Target, kinesin light chain from Rotaria magnacalcarata: MAMFYNNIGIIYDEEKKYFEALDFYEKSLDIQEKHLPADHPDLGTSYNNIGIVHDCLGHSDLALDHYNRSLKIKLKSLPAQHPDIADTYVNIGLVYEDKDELEVALILPQNA

Starting minibinder: SEQILREMRELALMVYPRLARRRPERGHPPGDLPHLRRVFRAILRAMAQAAFNRWREANGGQTSEEEDREFVRRLQELIAEILRELF

Co-folded model of the target and the binder:
Amino acid sequence: MAMFYNNIGIIYDEEKKYFEALDFYEKSLDIQEKHLPADHPDLGTSYNNIGIVHDCLGHSDLALDHYNRSLKIKLKSLPAQHPDIADTYVNIGLVYEDKDELEVALILPQNA
Amino acid sequence: SEQILREMRELALMVYPRLARRRPERGHPPGDLPHLRRVFRAILRAMAQAAFNRWREANGGQTSEEEDREFVRRLQELIAEILRELF
């Protein structure tokens, strides 16, 4: 069951056992993807949690990939100013700080 | 529209204090003020991209190049205004 694996992942994450946390989060995500619609909010939460663990492991590109997937789902399923969306943006910002990466694929000028 | 811009401002004001305080469990010490400003600007630009996409969808993807440039200008003005208020 996806909830059972997710809860084990949380325990390992709290204990800073990041590889174990990731293993169980990914088992939970695999079950969720098979049974939930692609835009289900629980998928957004799962992607965010996996992103956090990757950031803790120094896997900045994987962290951003998962945060962006989480953000895409949350922007479709939640009000635009929802606190969970804010949390994901904070997480993305923390990765940018680590990478010293300030480029975003936008149509806006960089000095805006 | 005005609603999209207003919602982006509200989200930005929610994000700023969370970013400025840092989460100790992530091992990210607070940076100096200019560094925080650069990181926050990058977040604002990501928010602006999402707002632009949302605006295009609300108009059924039928916006002219001039309308696109005008809305981008308004997003840029909003980013500048937010940064002036916080920094």
């Amino acid at each position: 069951m996806a909830m059972f694996y997710n809860n084990i992942g949380i325990i390992y994450d709290e204990e800073k056992k990041y590889f174990e946390a990731l293993d169980f989060y990914e088992k939970s995500l695999d079950i969720q993807e098979k049974h939930l619609p692609a835009d289900h909010p629980d998928l957004g939460t799962s992607y965010n949690n996996i992103g956090i663990v990757h950031d803790c492991l120094g896997h900045s590109d994987l962290a951003l990939d998962h945060y962006n997937r989480s953000l895409k789902i949350k922007l479709k399923s939640l009000p635009a100013q929802h606190p969970d969306i804010a949390d994901t943006y904070v997480n993305i910002g923390l990765v940018y700080e680590d990478k010293d990466e300030l480029e975003v694929a936008l149509i806006l000028p960089q000095n805006a | 529209s005005e609603q999209i811009l207003r919602e982006m401002r509200e989200l930005a004001l929610m994000v700023y204090p969370r970013l400025a305080r840092r989460r100790p469990e992530r091992g990210h010490p607070p940076g100096d003020l200019p560094h925080l400003r650069r990181v926050f600007r990058a977040i604002l630009r990501a928010m602006a991209q999402a707002a632009f996409n949302r605006w295009r969808e609300a108009n059924g993807g039928q916006t002219s190049e001039e309308e696109d440039r005008e809305f981008v200008r308004r997003l840029q003005e909003l980013i500048a205004e937010i940064l002036r208020e916080l920094f």

All structures and binding outcomes here were predicted by computation, and none was measured.

I43F probably impaired binding severely. In the starting model, I43 on the binder's second helix lay against target Y89 and G93, but with phenylalanine there the binder could not be placed reliably. A glycine lets a neighboring helix approach closely, and the rigid ring may have been too large for that gap. The starting design remained the running best.

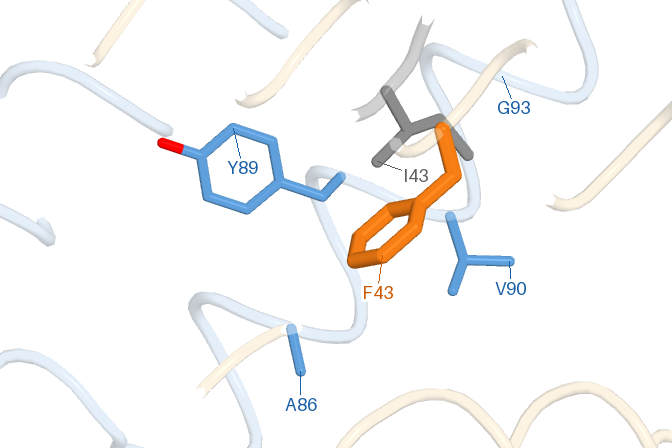
I43F is shown with the old side chain in gray, the new one in orange, and target A86, Y89, V90 and G93 in blue. Throughout, dashed lines are the polar contacts of just the one model drawn; the text follows the consensus of the predictions, so the two can differ.

With V15E/I43V, the predicted association with the target seemed to deteriorate sharply. Binder V15, on the first helix, had touched target A86, while I43 had met target Y89 and G93. The variant gave no dependable bound structure and was dropped. A charge beside a nonpolar patch and a shorter side chain at 43 were both plausible costs, but their effects could not be separated.

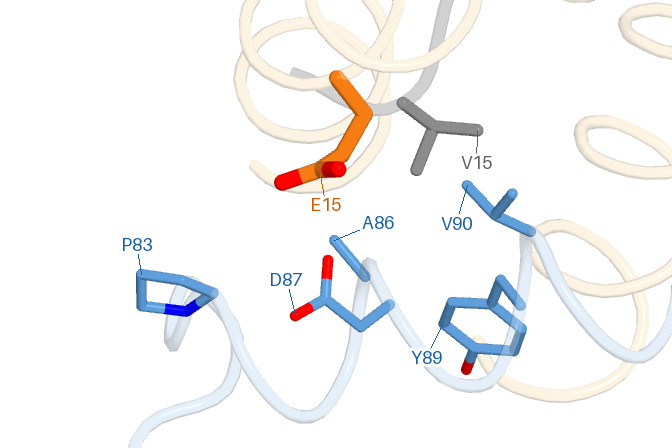
V15E is shown near target P83, A86, D87, Y89 and V90.

In the L11F/R26N variant, modelled recognition of the target was about equal to that of the running best. On the first helix, F11 reached the same target residues as the leucine: Q81, I85, A86 and Y89. Binder R26 had only grazed target I52, and N26 found no lasting partner. The binder shifted, separating its E7 from target A80 and its M14 from target A86, so the ring may have been accommodated by movement. Neither mutation was kept.

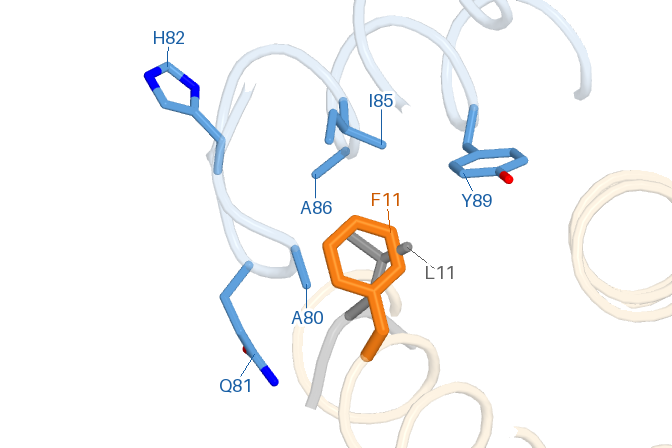
L11F is shown among target A80, Q81, H82, I85, A86 and Y89.

For Q76L, computed binding to the target was steady. Q76, on the binder's third helix, had just brushed target L108, and leucine made no consistent contact. Elsewhere, binder R18 gained contact with target V90, while binder H35 lost its hydrogen bond to target E97. Position 76 appeared peripheral, and the glutamine stayed.

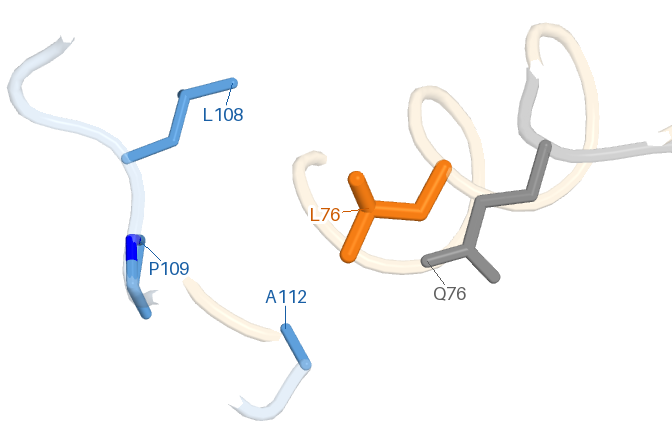
Q76L is shown with target L108, P109 and A112.

According to the prediction, the M14I variant bound the target better than the running best. On the first helix, methionine had rested against target P83 and A86; isoleucine kept A86 and met Q81 in place of P83. Binder R26 also formed a salt bridge with target D98, and binder A42 traded target Y96 for L102. A compact, less flexible hydrophobic side chain may have seated the helix more favorably beside the target loop. M14I was carried forward.

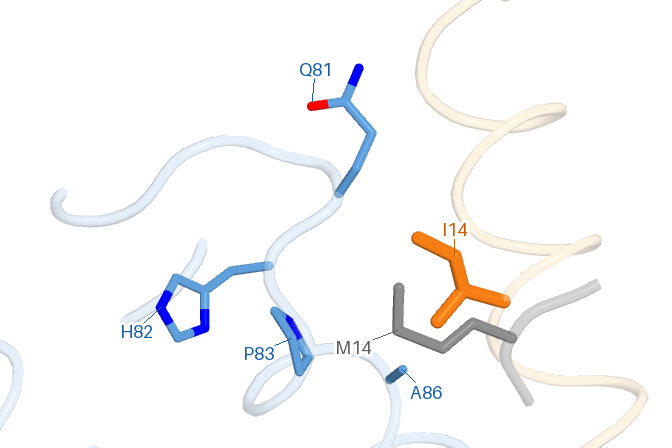
M14I is shown beside target Q81, H82, P83 and A86.

E10D probably made no difference to binding in the model. Both acids at this first-helix position touched target Q81 and hydrogen-bonded to it, so the shorter one still had enough reach. The salt bridge between binder R26 and target D98 disappeared without evident cost, suggesting that it had not been the main source of the preceding gain. E10 was retained.

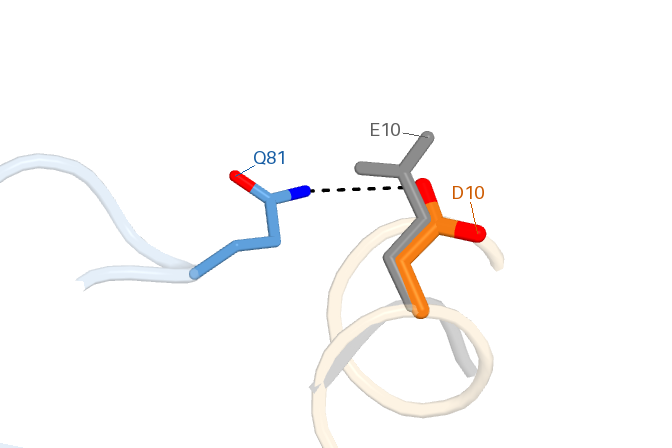
E10D is shown next to target Q81.

With I43E, the modelled association seemed to weaken. Glutamate preserved the isoleucine's contacts with target Y89 and G93, reached target I92 and hydrogen-bonded to the G93 backbone. Binder V15 gained target Y89 and binder L19 gained target G93 and L94, while binder A46 lost Y89. The cost of removing water from an acidic group in a largely nonpolar site likely outweighed the added contacts. The mutation was set aside.

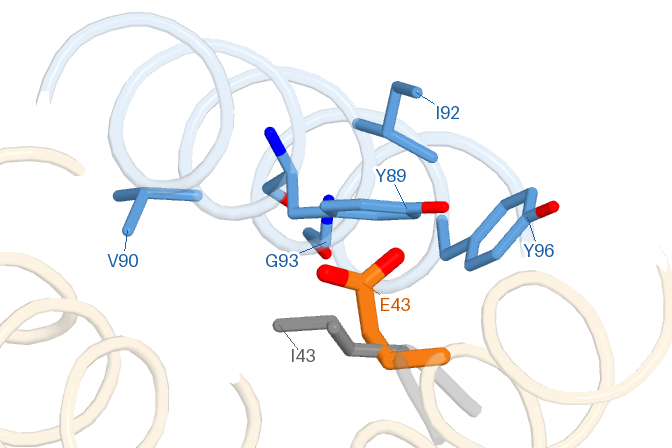
I43E is shown with target Y89, V90, I92, G93 and Y96.

In the E10S/V15F variant, predicted recognition was far poorer than in the running best. Binder E10 had hydrogen-bonded to target Q81 and binder V15 had sat against target A86, but no trustworthy complex emerged after the change. Serine may have been too short, or phenylalanine too bulky for the space against the target helix. As with V15E, a second mutation obscured the role of position 15. The pair was discarded.

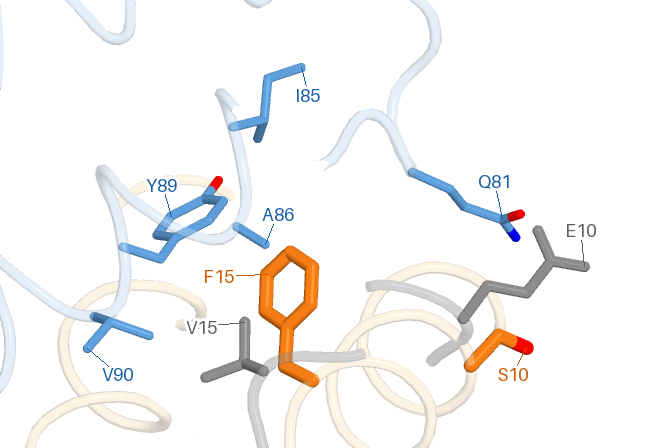
V15F and E10S are shown with target Q81, I85, A86, Y89 and V90.

For H35G, predicted binding was higher. The second-helix histidine had leaned on target E97 and hydrogen-bonded to it, whereas glycine scarcely reached it. New contacts appeared along the binder's first helix: L19 met target L94, R22 hydrogen-bonded to target N91, and R23 formed a salt bridge with target E97. Although glycine usually destabilizes a helix, removing the ring may have let the binder settle closer and freed E97 for a charged partner. H35G joined M14I in the running best.

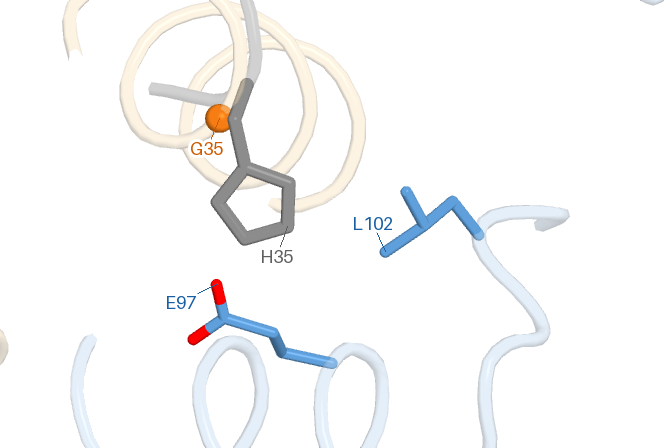
H35G is shown near target E97 and L102.

According to the prediction, the A42V/R54I variant bound better than the running best. Both mutations lay on the second helix. A42 had touched target L102, and the larger valine spanned both Y96 and L102. R54 had been marginally in contact with target A80, while I54 had no regular partner; binder Q49 also lost target I107. Fuller hydrophobic packing at 42 was a plausible explanation, but neither mutation was tested alone. Both were carried forward.

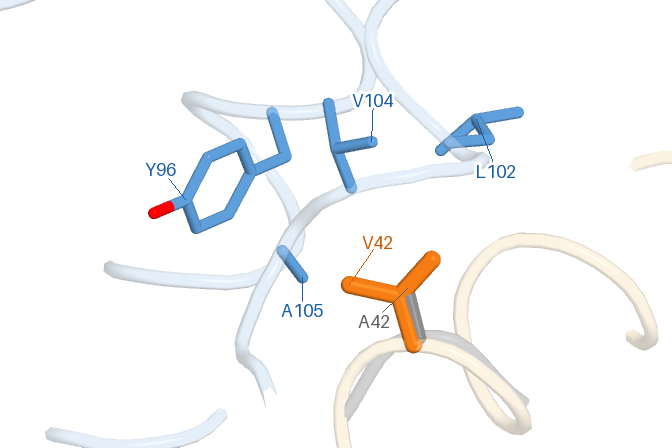
A42V is shown with target Y96, L102, V104 and A105.

L11I probably left computed binding unchanged. The binder's leucine had contacted target Q81, I85, A86 and Y89. Isoleucine held I85 and Y89 and reached A80, giving up the others. Binder E10 lost its hydrogen bond to target Q81, and binder A46 parted from target Y89. The site seemed to accept a differently branched hydrocarbon without benefiting from it, and L11 stayed.

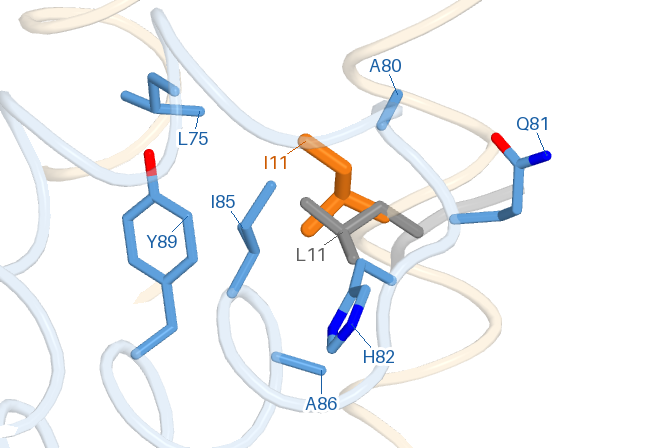
L11I is shown among target L75, A80, Q81, H82, I85, A86 and Y89.

With L11Y/F52Y, the predicted association seemed to deteriorate greatly. Y11 kept the leucine's partners and added hydrogen bonds to the backbone of target H82 and A86. On the second helix, Y52 touched target L108 as well as P109, the phenylalanine's partner. Binder Q49 regained target I107, and binder E7 lost target A80. These contacts did not explain so large a decline. Burying a hydroxyl at either site might have cost more than it returned, and the pair was rejected.

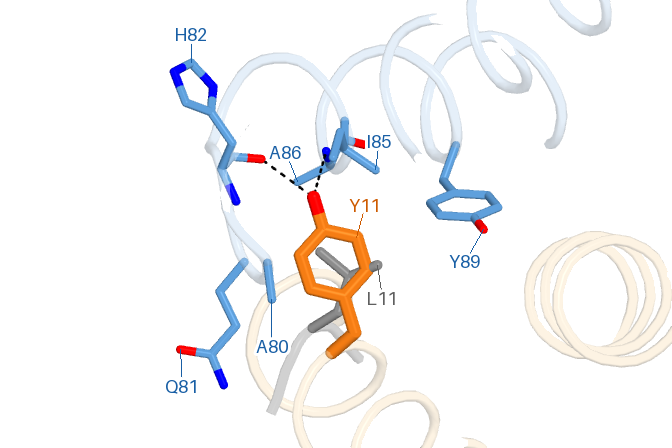
L11Y is shown with target A80, Q81, H82, I85, A86 and Y89.

In the R18K/Q49W variant, computed recognition was much poorer than in the running best. R18, on the first helix, had lain against target P83 and formed a salt bridge with target D87. Q49, on the second, had touched target L106. The variant could not be positioned with any certainty and was not kept. Lysine preserved the charge but lacked arginine's reach and flat end group, while tryptophan added considerable bulk, so either could have contributed.

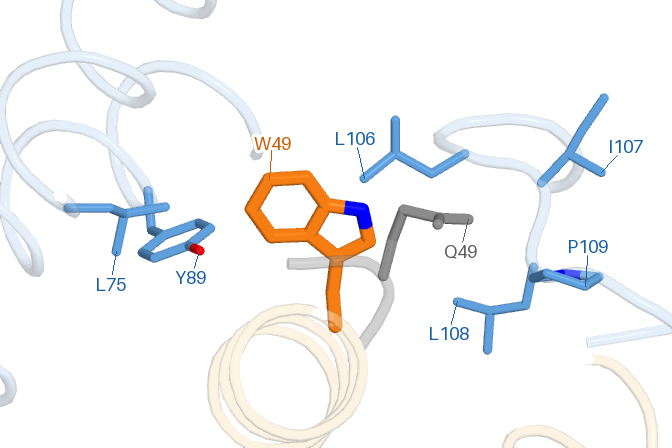
Q49W is shown with the variant laid onto the earlier design's pose, near target L75, Y89, L106, I107, L108 and P109.

For A46V, modelled binding held steady. Alanine on the binder's second helix had contacted target Y89, and valine extended that contact to target I92. There was apparently room for a slightly larger nonpolar group, but filling it brought no clear advantage. A46 was retained.

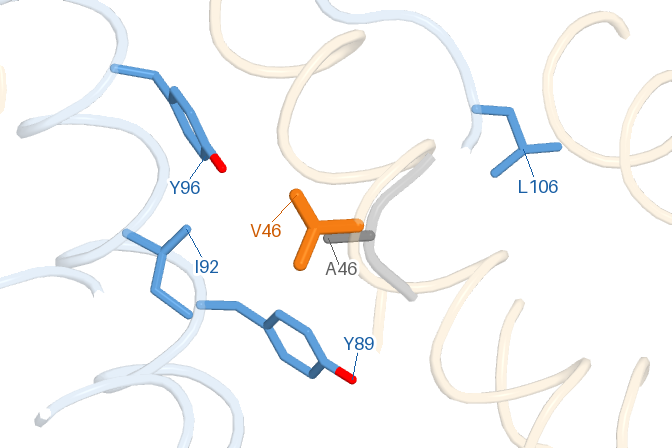
A46V is shown beside target Y89, I92, Y96 and L106.

According to the prediction, the V15R/R23A variant bound far worse than the running best. Binder position 15 exchanged its nonpolar contact with target A86 for a salt bridge with target D87, while alanine at 23 gave up the bridge to target E97. The binder adopted a different pose, so the new ion pair did not simply add to the existing interface. Crowding at 15, the lost charge at 23, or both may have displaced it. Neither mutation was adopted.

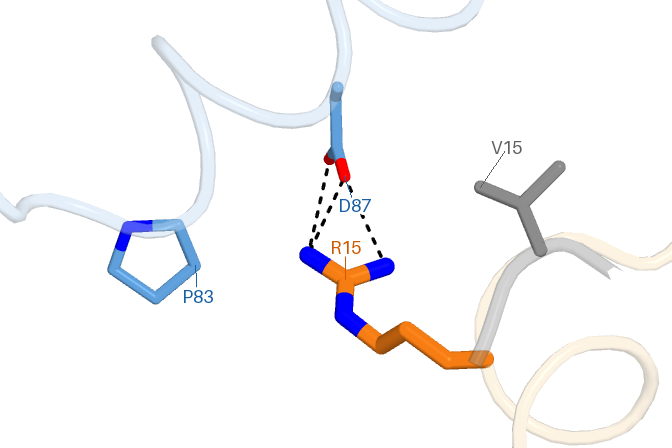
V15R is shown with the old binder laid onto the new pose, near target P83 and D87.

Q49W alone probably impaired binding severely. Where the binder's glutamine had rested against target L106, tryptophan left the prediction without a credible bound arrangement, perhaps because the indole could not fit beside that target loop. This mutation was thus enough to account for the R18K/Q49W result, leaving the effect of R18K unknown. Q49 stayed.

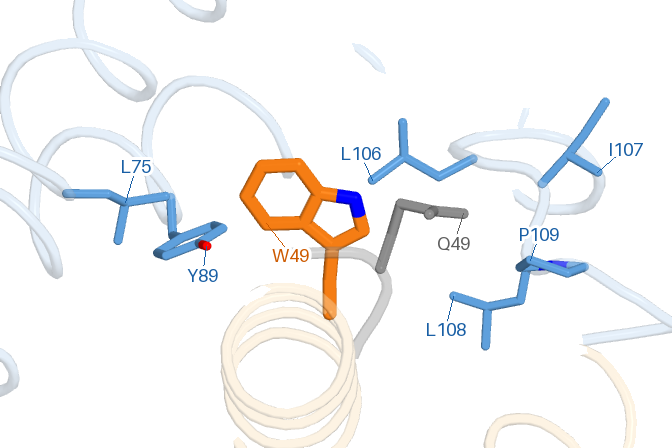
Q49W is shown superimposed on the earlier design's pose, with target L75, Y89, L106, I107, L108 and P109.

With E65Q, the computed association seemed to hold. Glutamate on the binder's third helix had only skimmed target Q110, and glutamine lay against target N111. Charge appeared to matter little at this edge of the interface, and the running best was unchanged.

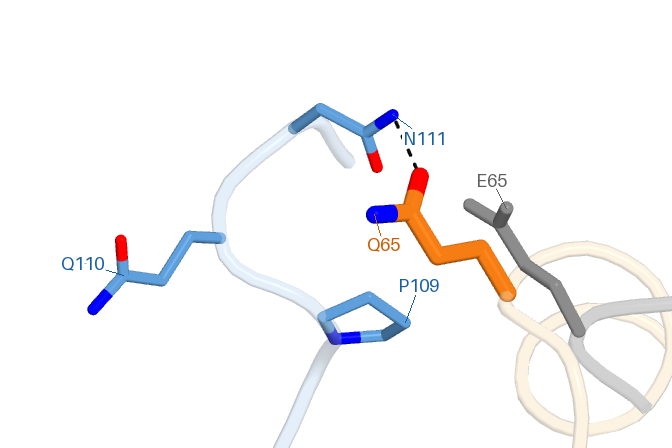
E65Q is shown near target P109, Q110 and N111.

In the E10D/H28W variant, predicted recognition was poorer than in the running best. D10 touched target Q81 but lacked the glutamate's hydrogen bond. H28, in a binder loop, had pressed against target E97 and hydrogen-bonded to it, whereas tryptophan hardly met it. Binder L11, I14 and R26 also lost target Q81, A86 and L94, respectively. Because E10D alone had been neutral, H28W was the likelier cause, although that comparison came from an earlier design. The pair was dropped.

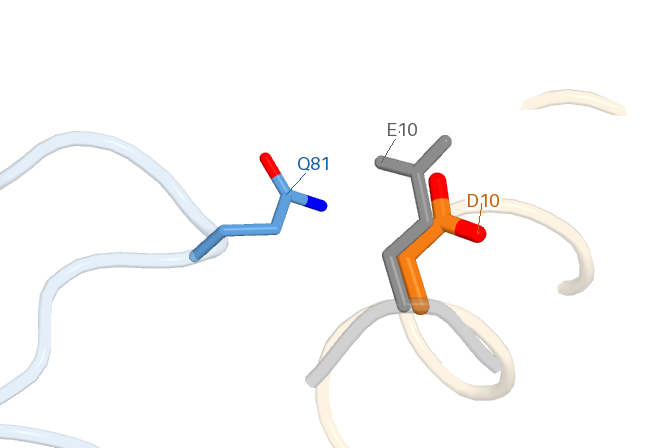
E10D is shown beside target Q81.

For E10L, predicted binding was about the same. Leucine replaced the binder's hydrogen bond to target Q81 with a packing contact to the same residue. Together with the neutral result for E10D alone, this suggested that position 10 needed neither a precise length nor a negative charge. The mutation was not carried forward.

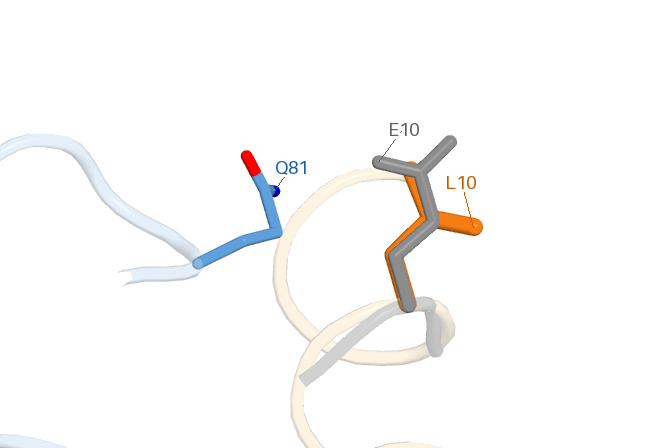
E10L is shown with target Q81.

The best design overall was M14I/H35G/A42V/R54I. It had a confidently modelled interface and was predicted to bind far better than the starting design.

Its sequence: SEQILREMRELALIVYPRLARRRPERGHPPGDLPGLRRVFRVILRAMAQAAFNIWREANGGQTSEEEDREFVRRLQELIAEILRELF

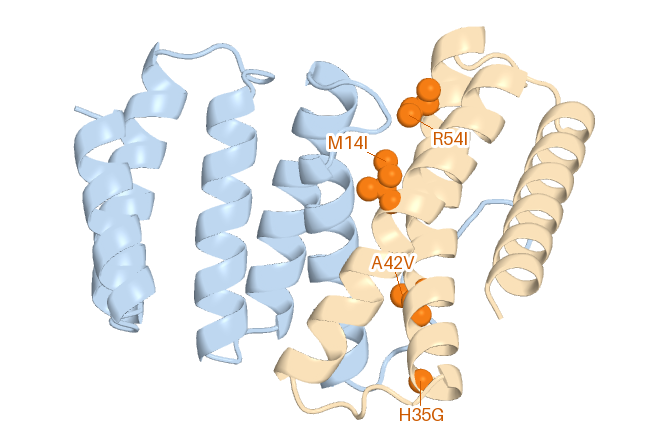
The whole final complex is shown with the target in pale blue, the binder in pale orange, and side chains that differ from the start as orange spheres.

The predictions favored a binder that covered the target's A86, Y89 and G93 surface with modestly sized hydrophobic side chains. Binder L11, I14 and V15 supplied these from the first helix, and V39, I43, A46 and M47 from the second. Isoleucine was preferred to methionine at 14, and to phenylalanine or glutamate at 43. Position 11 tolerated other hydrocarbon side chains, and 46 accepted alanine or valine. Valine at 42, against target Y96 and L102, was favored in combination with R54I.

Around that core, the preferred model paired binder arginines with target acids: R18 with D87, R23 with E97, and R26 with D55 and D98. Binder R22 and H28 hydrogen-bonded to target N91 and E97, respectively, and glycine did better than histidine at binder position 35. These polar contacts were not all tested individually. Binder positions 10, 65 and 76 were indifferent to the single mutations tried.

The clearest things to avoid in the binder were an aromatic ring or an acid at 43 and tryptophan at 49. Charged or bulky residues at 15, tryptophan at 28, and tyrosines at 11 and 52 were also disfavored, though seen only in double mutants. Overall, the predictions favored side chains that fitted the nonpolar core, with charges and hydrogen bonds arranged around its rim.